Mutating a minibinder against a bacterial Trm112 family protein

The target was a bacterial Trm112 family protein: MDRKLLDILCCPTSKHPLALLGSSELDRVNRAIIAGGVVRADGSPQADTIKEGLITRDHKLLYRVDDGIPVLLADEAIATTQIADFAR

The starting minibinder was: GLHLIFRYIEKPGGDTFLIELRISQKDKDRVKVRATARTDDEEWNLFRQEMPLADILAARSDNSLAFLMEIFQNNGVPVDPDPDDVEIEIEEQ

Structure prediction before any mutation:
């Protein structure tokens, strides 16, 4: 996803600005997804690893980016409390 | 079928983006919704969804702009256009 889009995107719930997940954060998220314990806000499991992600400034919520398209839906959010060693 | 195109210009951080929402009829009961952002040289997909045609027809009778803004807002695109900078086209194909 192009970084220019960050200027026109926000968290659909909090309206807070978003940043791209860094490579180390993405690796931690994907390790947690592979372990099978990650659920979305609607309770459905996140089964597939993600290639890109967006995170709120307070580092509490993340959203996947599918094929360069951000999935910024409140029901699709992933709380970072589910991810071991995820830094604030 | 029905095609509705909403366009506006957003200038965050000095960049100029043309934001476009396209609503096109998929079948007798459903529409596809696609949003894009573009500059002079680049284009990005913002979101895609499907929704009932009835929701579009109901919105036409009330406040089409507010309905379109809600679609953007629910998809993480916080639009607040000047009404003078908004274009809406309705076409039948």
């Amino acid at each position: 996803m192009d970084r220019k889009l960050l200027d026109i995107l926000c968290c659909p719930t909090s309206k807070h600005p978003l940043a791209l997940l860094g490579s180390s954060e993405l690796d931690r998220v994907n390790r947690a997804i592979i372990a099978g314990g990650v659920v979305r806000a609607d309770g459905s499991p996140q089964a597939d690893t993600i290639k890109e992600g967006l995170i709120t400034r307070d580092h509490k919520l993340l959203y996947r980016v599918d094929d360069g398209i951000p999935v910024l839906l409140a029901d699709e959010a992933i709380a970072t409390t589910q991810i071991a060693d995820f830094a604030r | 079928g029905l095609h509705l195109i909403f366009r506006y210009i957003e200038k965050p951080g000095g960049d100029t983006f043309l934001i476009e929402l396209r609503i096109s009829q998929k079948d007798k009961d459903r529409v596809k919704v696609r949003a894009t952002a573009r500059t002079d040289d680049e284009e990005w997909n913002l979101f895609r969804q499907e929704m009932p045609l009835a929701d579009i027809l109901a919105a036409r009778s009330d406040n089409s702009l507010a309905f379109l803004m809600e679609i953007f807002q629910n998809n993480g695109v916080p639009v607040d256009p000047d009404p003078d900078d908004v274009e809406i086209e309705i076409e039948e194909q």

All structures and binding effects described here were computed, not measured.

1. The Lys11→Arg variant was predicted to associate with the target about as readily as the starting design, our first template. Neither side chain made a steady target contact from this binder loop, so exchanging one positive residue for another probably changed little. The template stayed.

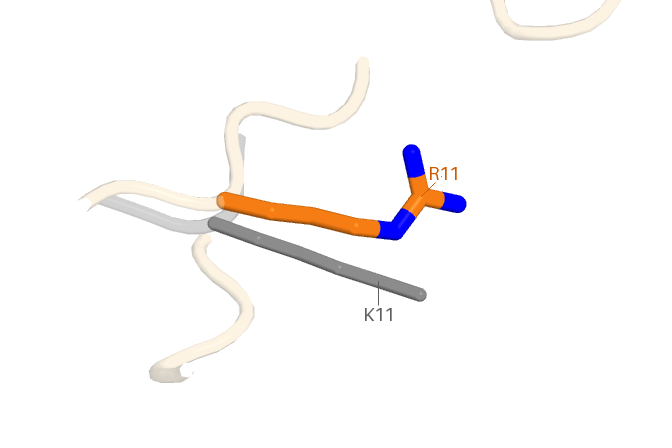
Lys11→Arg, with the old side chain gray and the new one orange; target residues, blue in these close-ups, are too distant to appear here. Here and below, any dashes link polar atoms that lie close in one sampled model; the text follows the consensus of the predictions, so the two can differ.

2. Trp44→Tyr with Gly76→Trp, set against the template, came out far worse in prediction. Trp44, on the binder's fourth strand, had rested against target Asp2, Lys4 and Leu5, while Gly76, in a loop, had made a backbone hydrogen bond with target Cys10. The variant could not be placed reliably on the target. Tyrosine offers less surface and tryptophan may crowd a close backbone approach, but either could have been responsible.

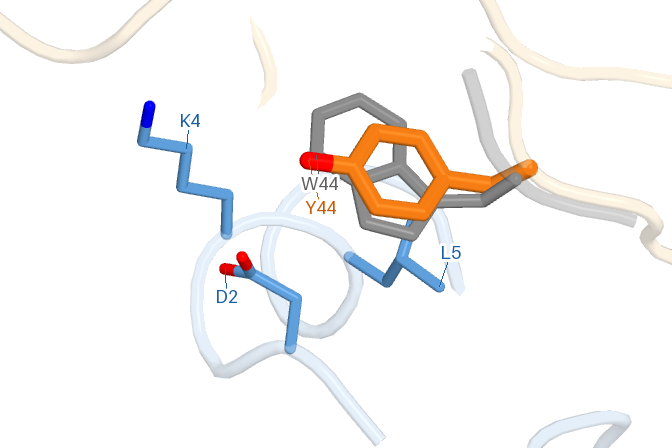
Trp44→Tyr laid onto the template's pose, beside target Asp2, Lys4 and Leu5.

3. Versus the template, Ala37→Lys was predicted to be a much weaker binder. Ala37, on the third strand, had only grazed target Ile8, and with lysine no convincing complex emerged. A long, charged side chain probably could not fit so near that hydrophobic residue.

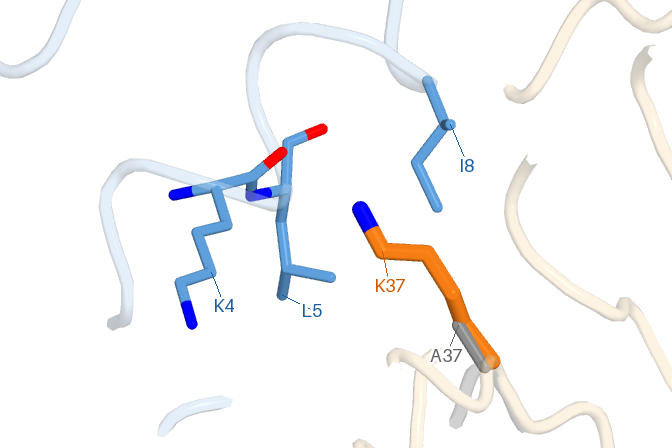
Ala37→Lys laid onto the template's pose, near target Lys4, Leu5 and Ile8.

4. The Pro78→Ile variant was predicted to associate far more readily than the template. In this binder loop, proline had lain against target Leu9 and Cys10. Isoleucine packed against Ile8 and Cys10 and formed a backbone hydrogen bond with Ile8, while binder Ile19 also gained contact with Ile8. Proline lacks a backbone NH, so replacing it plausibly supplied a hydrogen bond donor while keeping the site hydrophobic. This design became the template.

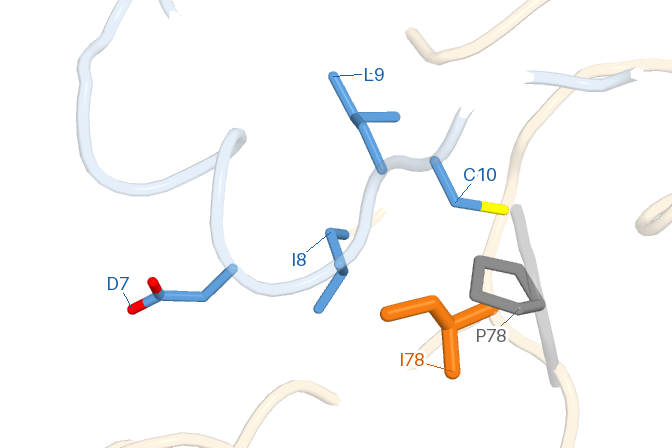
Pro78→Ile with target Asp7, Ile8, Leu9 and Cys10.

5. For Asp15→Arg with Asn74→Arg, the computed result was far worse than the template's. Binder loop residue 15 gave up a like-charge approach to target Asp7 and leaned on target Lys4, though that brought two positive charges together. Position 74, on the second helix, brushed target Pro12, Leu72 and Leu73 before and after. Binder Gln73 also lost a hydrogen bond involving the backbone with target Lys15. This design alone could not separate the two arginines' effects.

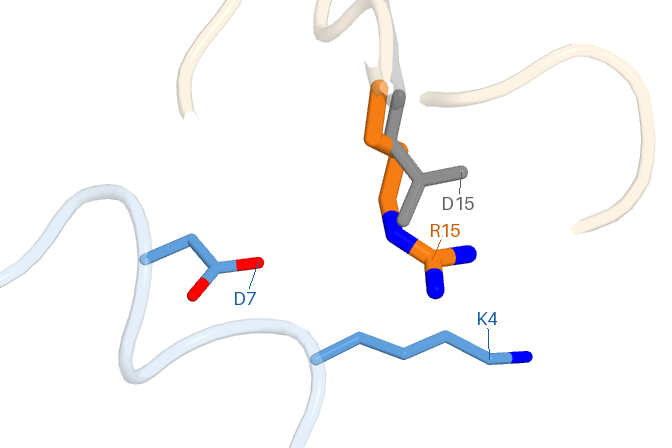
Asp15→Arg with target Lys4 and Asp7.

6. Versus the template, Asp15→Arg with Asn45→Ala was predicted to be the stronger binder. Arg15 again left behind the repulsion from target Asp7 and packed against Lys4, this time without a close clash of charges. On the fourth strand, Ala45 kept asparagine's contact with target Ile69, a nonpolar partner that may suit alanine better. Binder Leu46 additionally reached target Leu5. Neither mutation could claim sole credit, but the result cast suspicion on Arg74 in design 5. Both were carried into the new template.

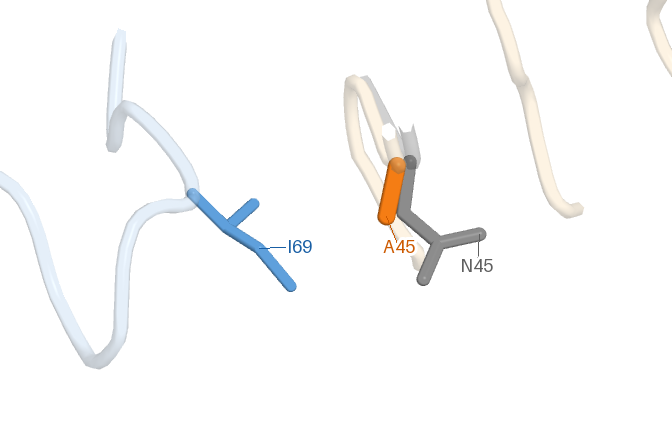
Asn45→Ala with target Ile69.

7. The variant carrying Trp44→Arg and Gln73→Ser was predicted to associate less readily than the template. Trp44 had hydrogen-bonded to target Asp2 and covered Asp2, Lys4 and Leu5. Arginine formed a salt bridge with Asp2 and kept Leu5 but let go of Lys4, and binder Glu42 lost its own salt bridge to Lys4. Ser73 gained hydrogen bonds to target Lys15, and binder Phe17 reached target Asp7. The new contacts apparently did not compensate for what was lost.

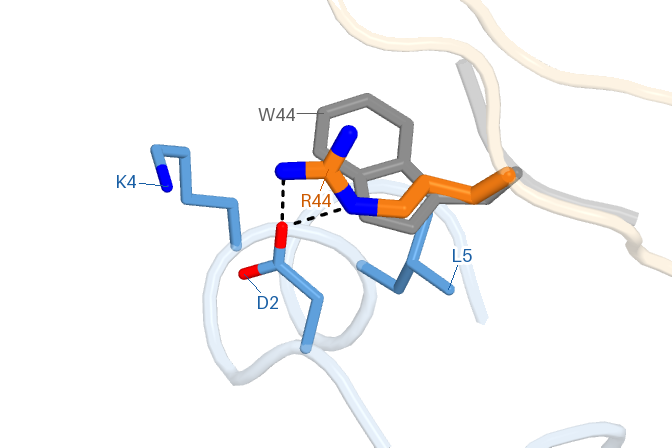
Trp44→Arg with target Asp2, Lys4 and Leu5.

8. Arg15→Glu with Val77→Arg fared far worse than the template in prediction, giving no dependable binding geometry. Arg15 had packed against target Lys4, and Val77, in a binder loop, had lightly touched target Ile8 and Leu9. Glutamate may have revived the repulsion from target Asp7, or arginine may have put a charge against a hydrophobic patch.

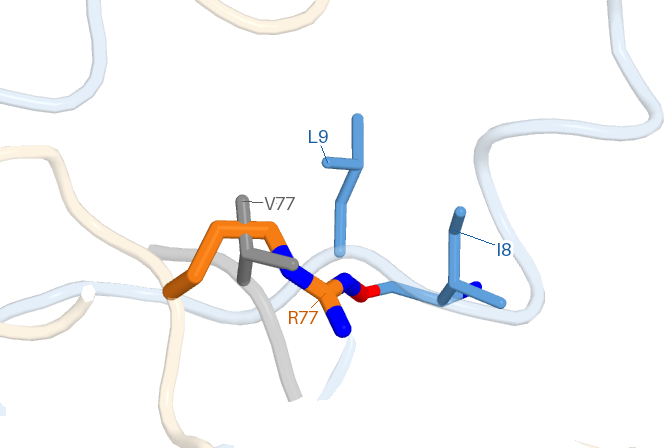
Val77→Arg with target Ile8 and Leu9.

9. Versus the template, Gln73→Ser alone was expected to be the weaker binder. Glutamine, on the second helix, had just skimmed target Pro12 and Lys15, whereas serine hydrogen-bonded to Lys15, including through the backbone. The contacts did not explain the decline, though serine is generally less favorable in a helix. This mutation might therefore have accounted for the setback in design 7, leaving the effect of Arg44 uncertain.

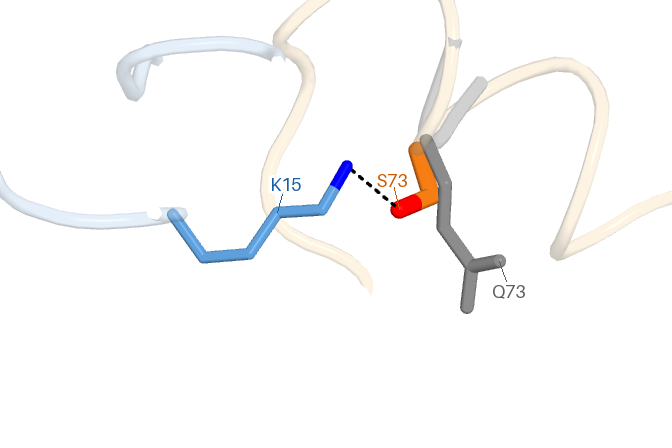
Gln73→Ser with target Lys15.

10. The Thr39→Leu variant was predicted to associate about as readily as the template. Threonine had made no lasting target contact from its loop. Leucine reached target Lys4, but binder Trp44 lost its hydrogen bond to target Asp2. The gain and loss may have canceled, and the mutation was not kept.

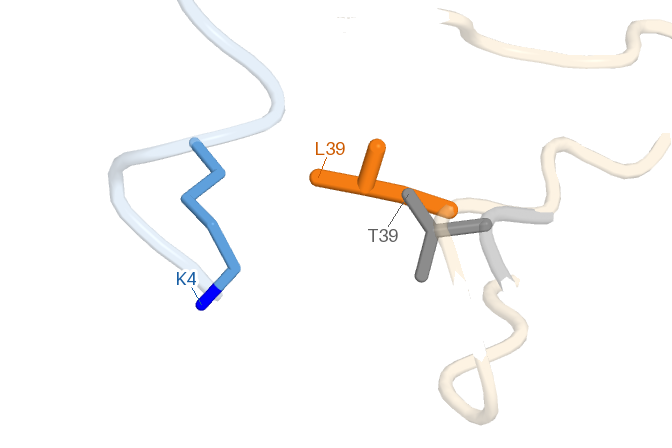
Thr39→Leu with target Lys4.

11. For Phe47→Leu, the computed comparison with the template came out worse. Both side chains, on the fourth strand, made only glancing contact with target Ile69, so the interface offered no clear explanation. The larger aromatic ring may have helped support the binder's own fold.

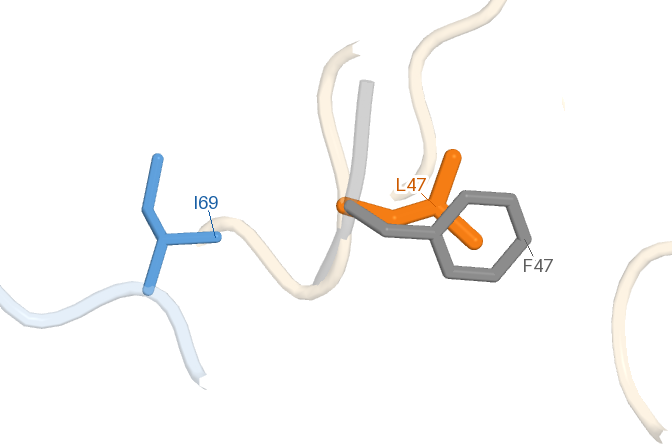
Phe47→Leu with target Ile69.

12. Versus the template, Glu43→Arg was predicted to be a far weaker binder. Neither residue held a steady target contact from this fourth-strand position. Elsewhere, however, binder Pro12 came away from target Asp7 and Ile8, and binder Arg15 from target Lys4. The charge reversal seemed to act indirectly, perhaps by shifting how the binder sat against the target's helix.

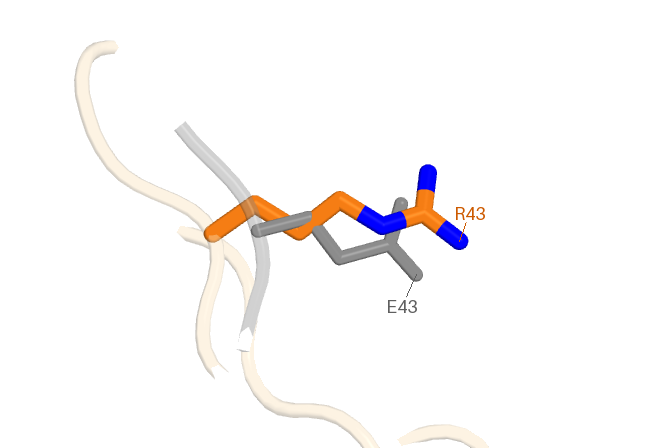
Glu43→Arg, with no target residue near enough to draw.

13. The Lys28→Gly variant was predicted to associate less readily than the template. This binder loop position had no persistent target contact with either residue, so the contacts left the result unexplained. Glycine adds backbone flexibility and might have loosened the fold.

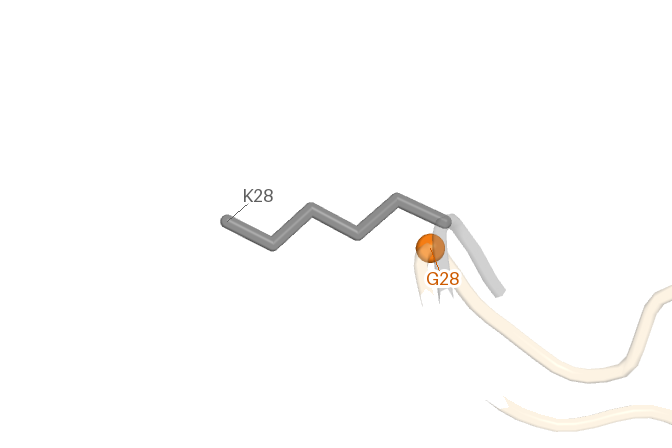
Lys28→Gly, with no target residue within drawing range.

14. Leu46→Lys was computed to be far worse than the template. From the fourth strand, leucine had nestled against target Leu5 and Ile8, and the lysine variant found no reliable pose. Burying a charged amine between two hydrocarbon side chains, with no acidic partner, would be costly and was the likely cause.

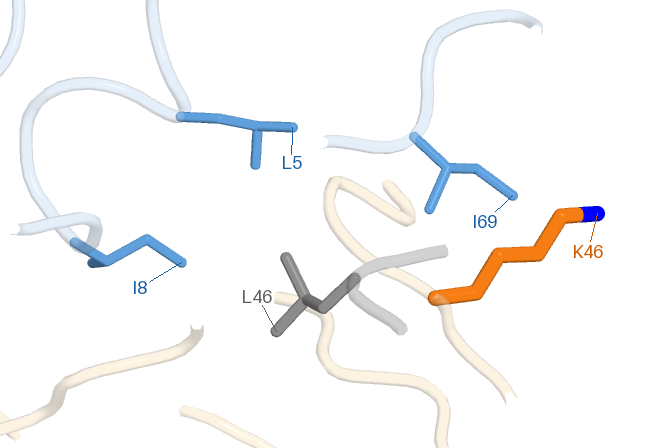
Leu46→Lys laid onto the template's pose, near target Leu5, Ile8 and Ile69.

15. Versus the template, Pro12→Arg was expected to be the weaker binder. Arginine kept this binder loop's packing against target Asp7 and Ile8 but formed no salt bridge with Asp7. Binder Trp44 lost its hydrogen bond to target Asp2, although design 10 had tolerated that loss. Proline's rigidity may have helped hold the loop in shape.

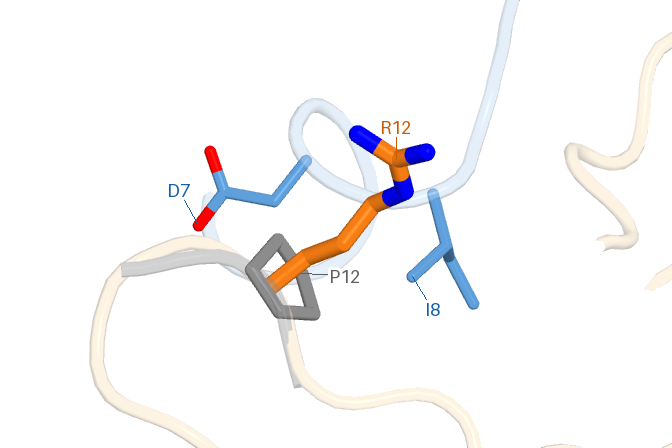
Binder Pro12→Arg with target Asp7 and Ile8.

16. The variant combining Pro12→His and Leu46→Ser was predicted to associate far less readily than the template, and its placement was uncertain. Binder Pro12 had contacted target Asp7 and Ile8, and Leu46 had contacted Leu5 and Ile8, so two of Ile8's nonpolar partners were replaced at once. The result agreed with designs 14 and 15 without showing which mutation mattered more.

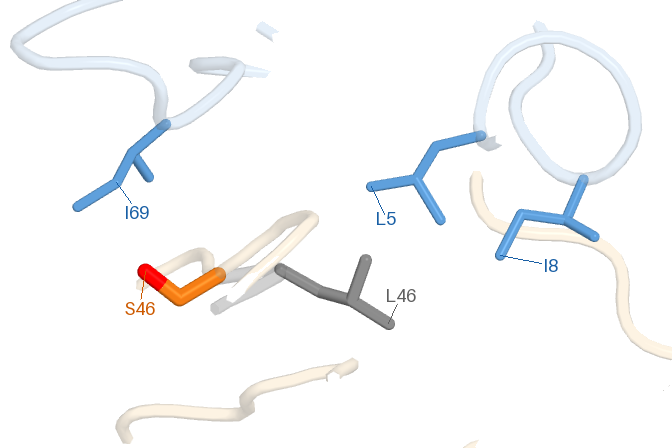
Leu46→Ser with target Leu5, Ile8 and Ile69.

17. For Asn74→Leu with Gly76→Glu, the prediction was far worse than for the template, with no trustworthy complex. Asn74 had sat at the fringe of target Pro12, Leu72 and Leu73, and Gly76 had hydrogen-bonded to the backbone of target Cys10. As in design 2, a side chain at 76 may have obstructed that bond. Yet position 74 had also changed in design 5, so either mutation remained suspect.

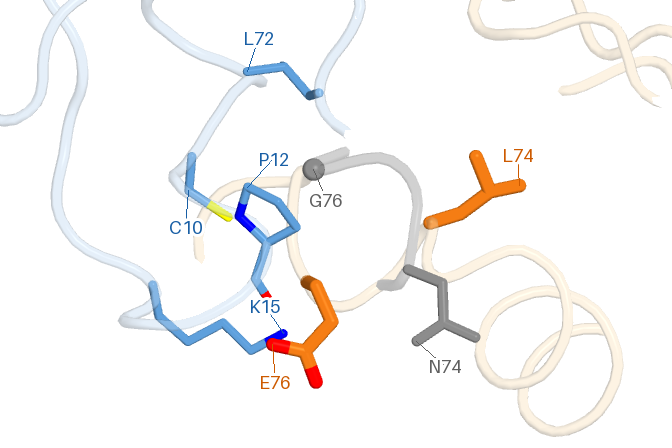
Gly76→Glu and Asn74→Leu laid onto the template's pose, near target Cys10, Pro12, Lys15 and Leu72.

The best overall was design 6, carrying Asp15→Arg, Asn45→Ala and Pro78→Ile. It had a confidently modelled interface and was predicted to bind far better than the starting design.

Its sequence was: GLHLIFRYIEKPGGRTFLIELRISQKDKDRVKVRATARTDDEEWALFRQEMPLADILAARSDNSLAFLMEIFQNNGVIVDPDPDDVEIEIEEQ

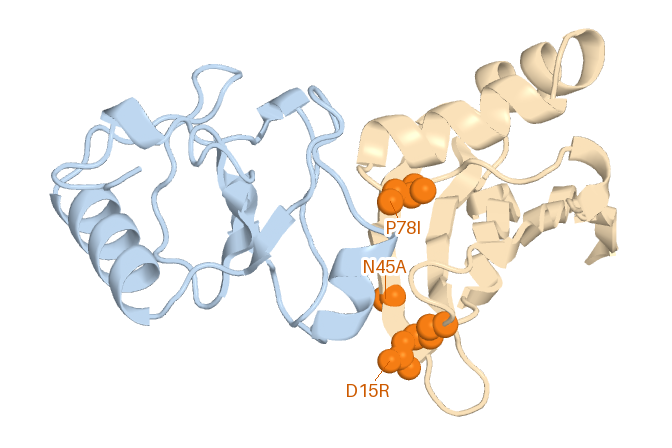
The final complex, with the target pale blue, the binder pale orange and the side chains that differ from the start as orange spheres.

The predictions favored a binder that surrounded the target's Leu5 and Ile8 with nonpolar side chains. Binder Pro12, Phe17, Ile19, Leu46 and Ile78 all met Ile8, while Trp44 and Leu46 covered Leu5. Alongside that patch, Gly76 and Ile78 made backbone hydrogen bonds to target Cys10 and Ile8. The clearest single gain came from a hydrophobic residue with a free backbone NH at 78, and glycine looked the safest choice at 76.

Around the edge, the favored design placed Trp44 against target Asp2 and Lys4, Glu42 in a salt bridge with Lys4, and Arg15 in place of an acid near Asp7, with a small Ala45 against Ile69. The last two were only ever favorable as a pair.

The predictions argued against lysine at binder positions 37 and 46, beside the hydrophobic patch, and against trading Pro12 for arginine or Gln73 for serine, even when new hydrogen bonds appeared. More tentatively, they discouraged changes at 74, 76 and 77, each tested only with another mutation. They also favored keeping Lys28, Glu43 and Phe47, which mattered despite having little or no contact with the target.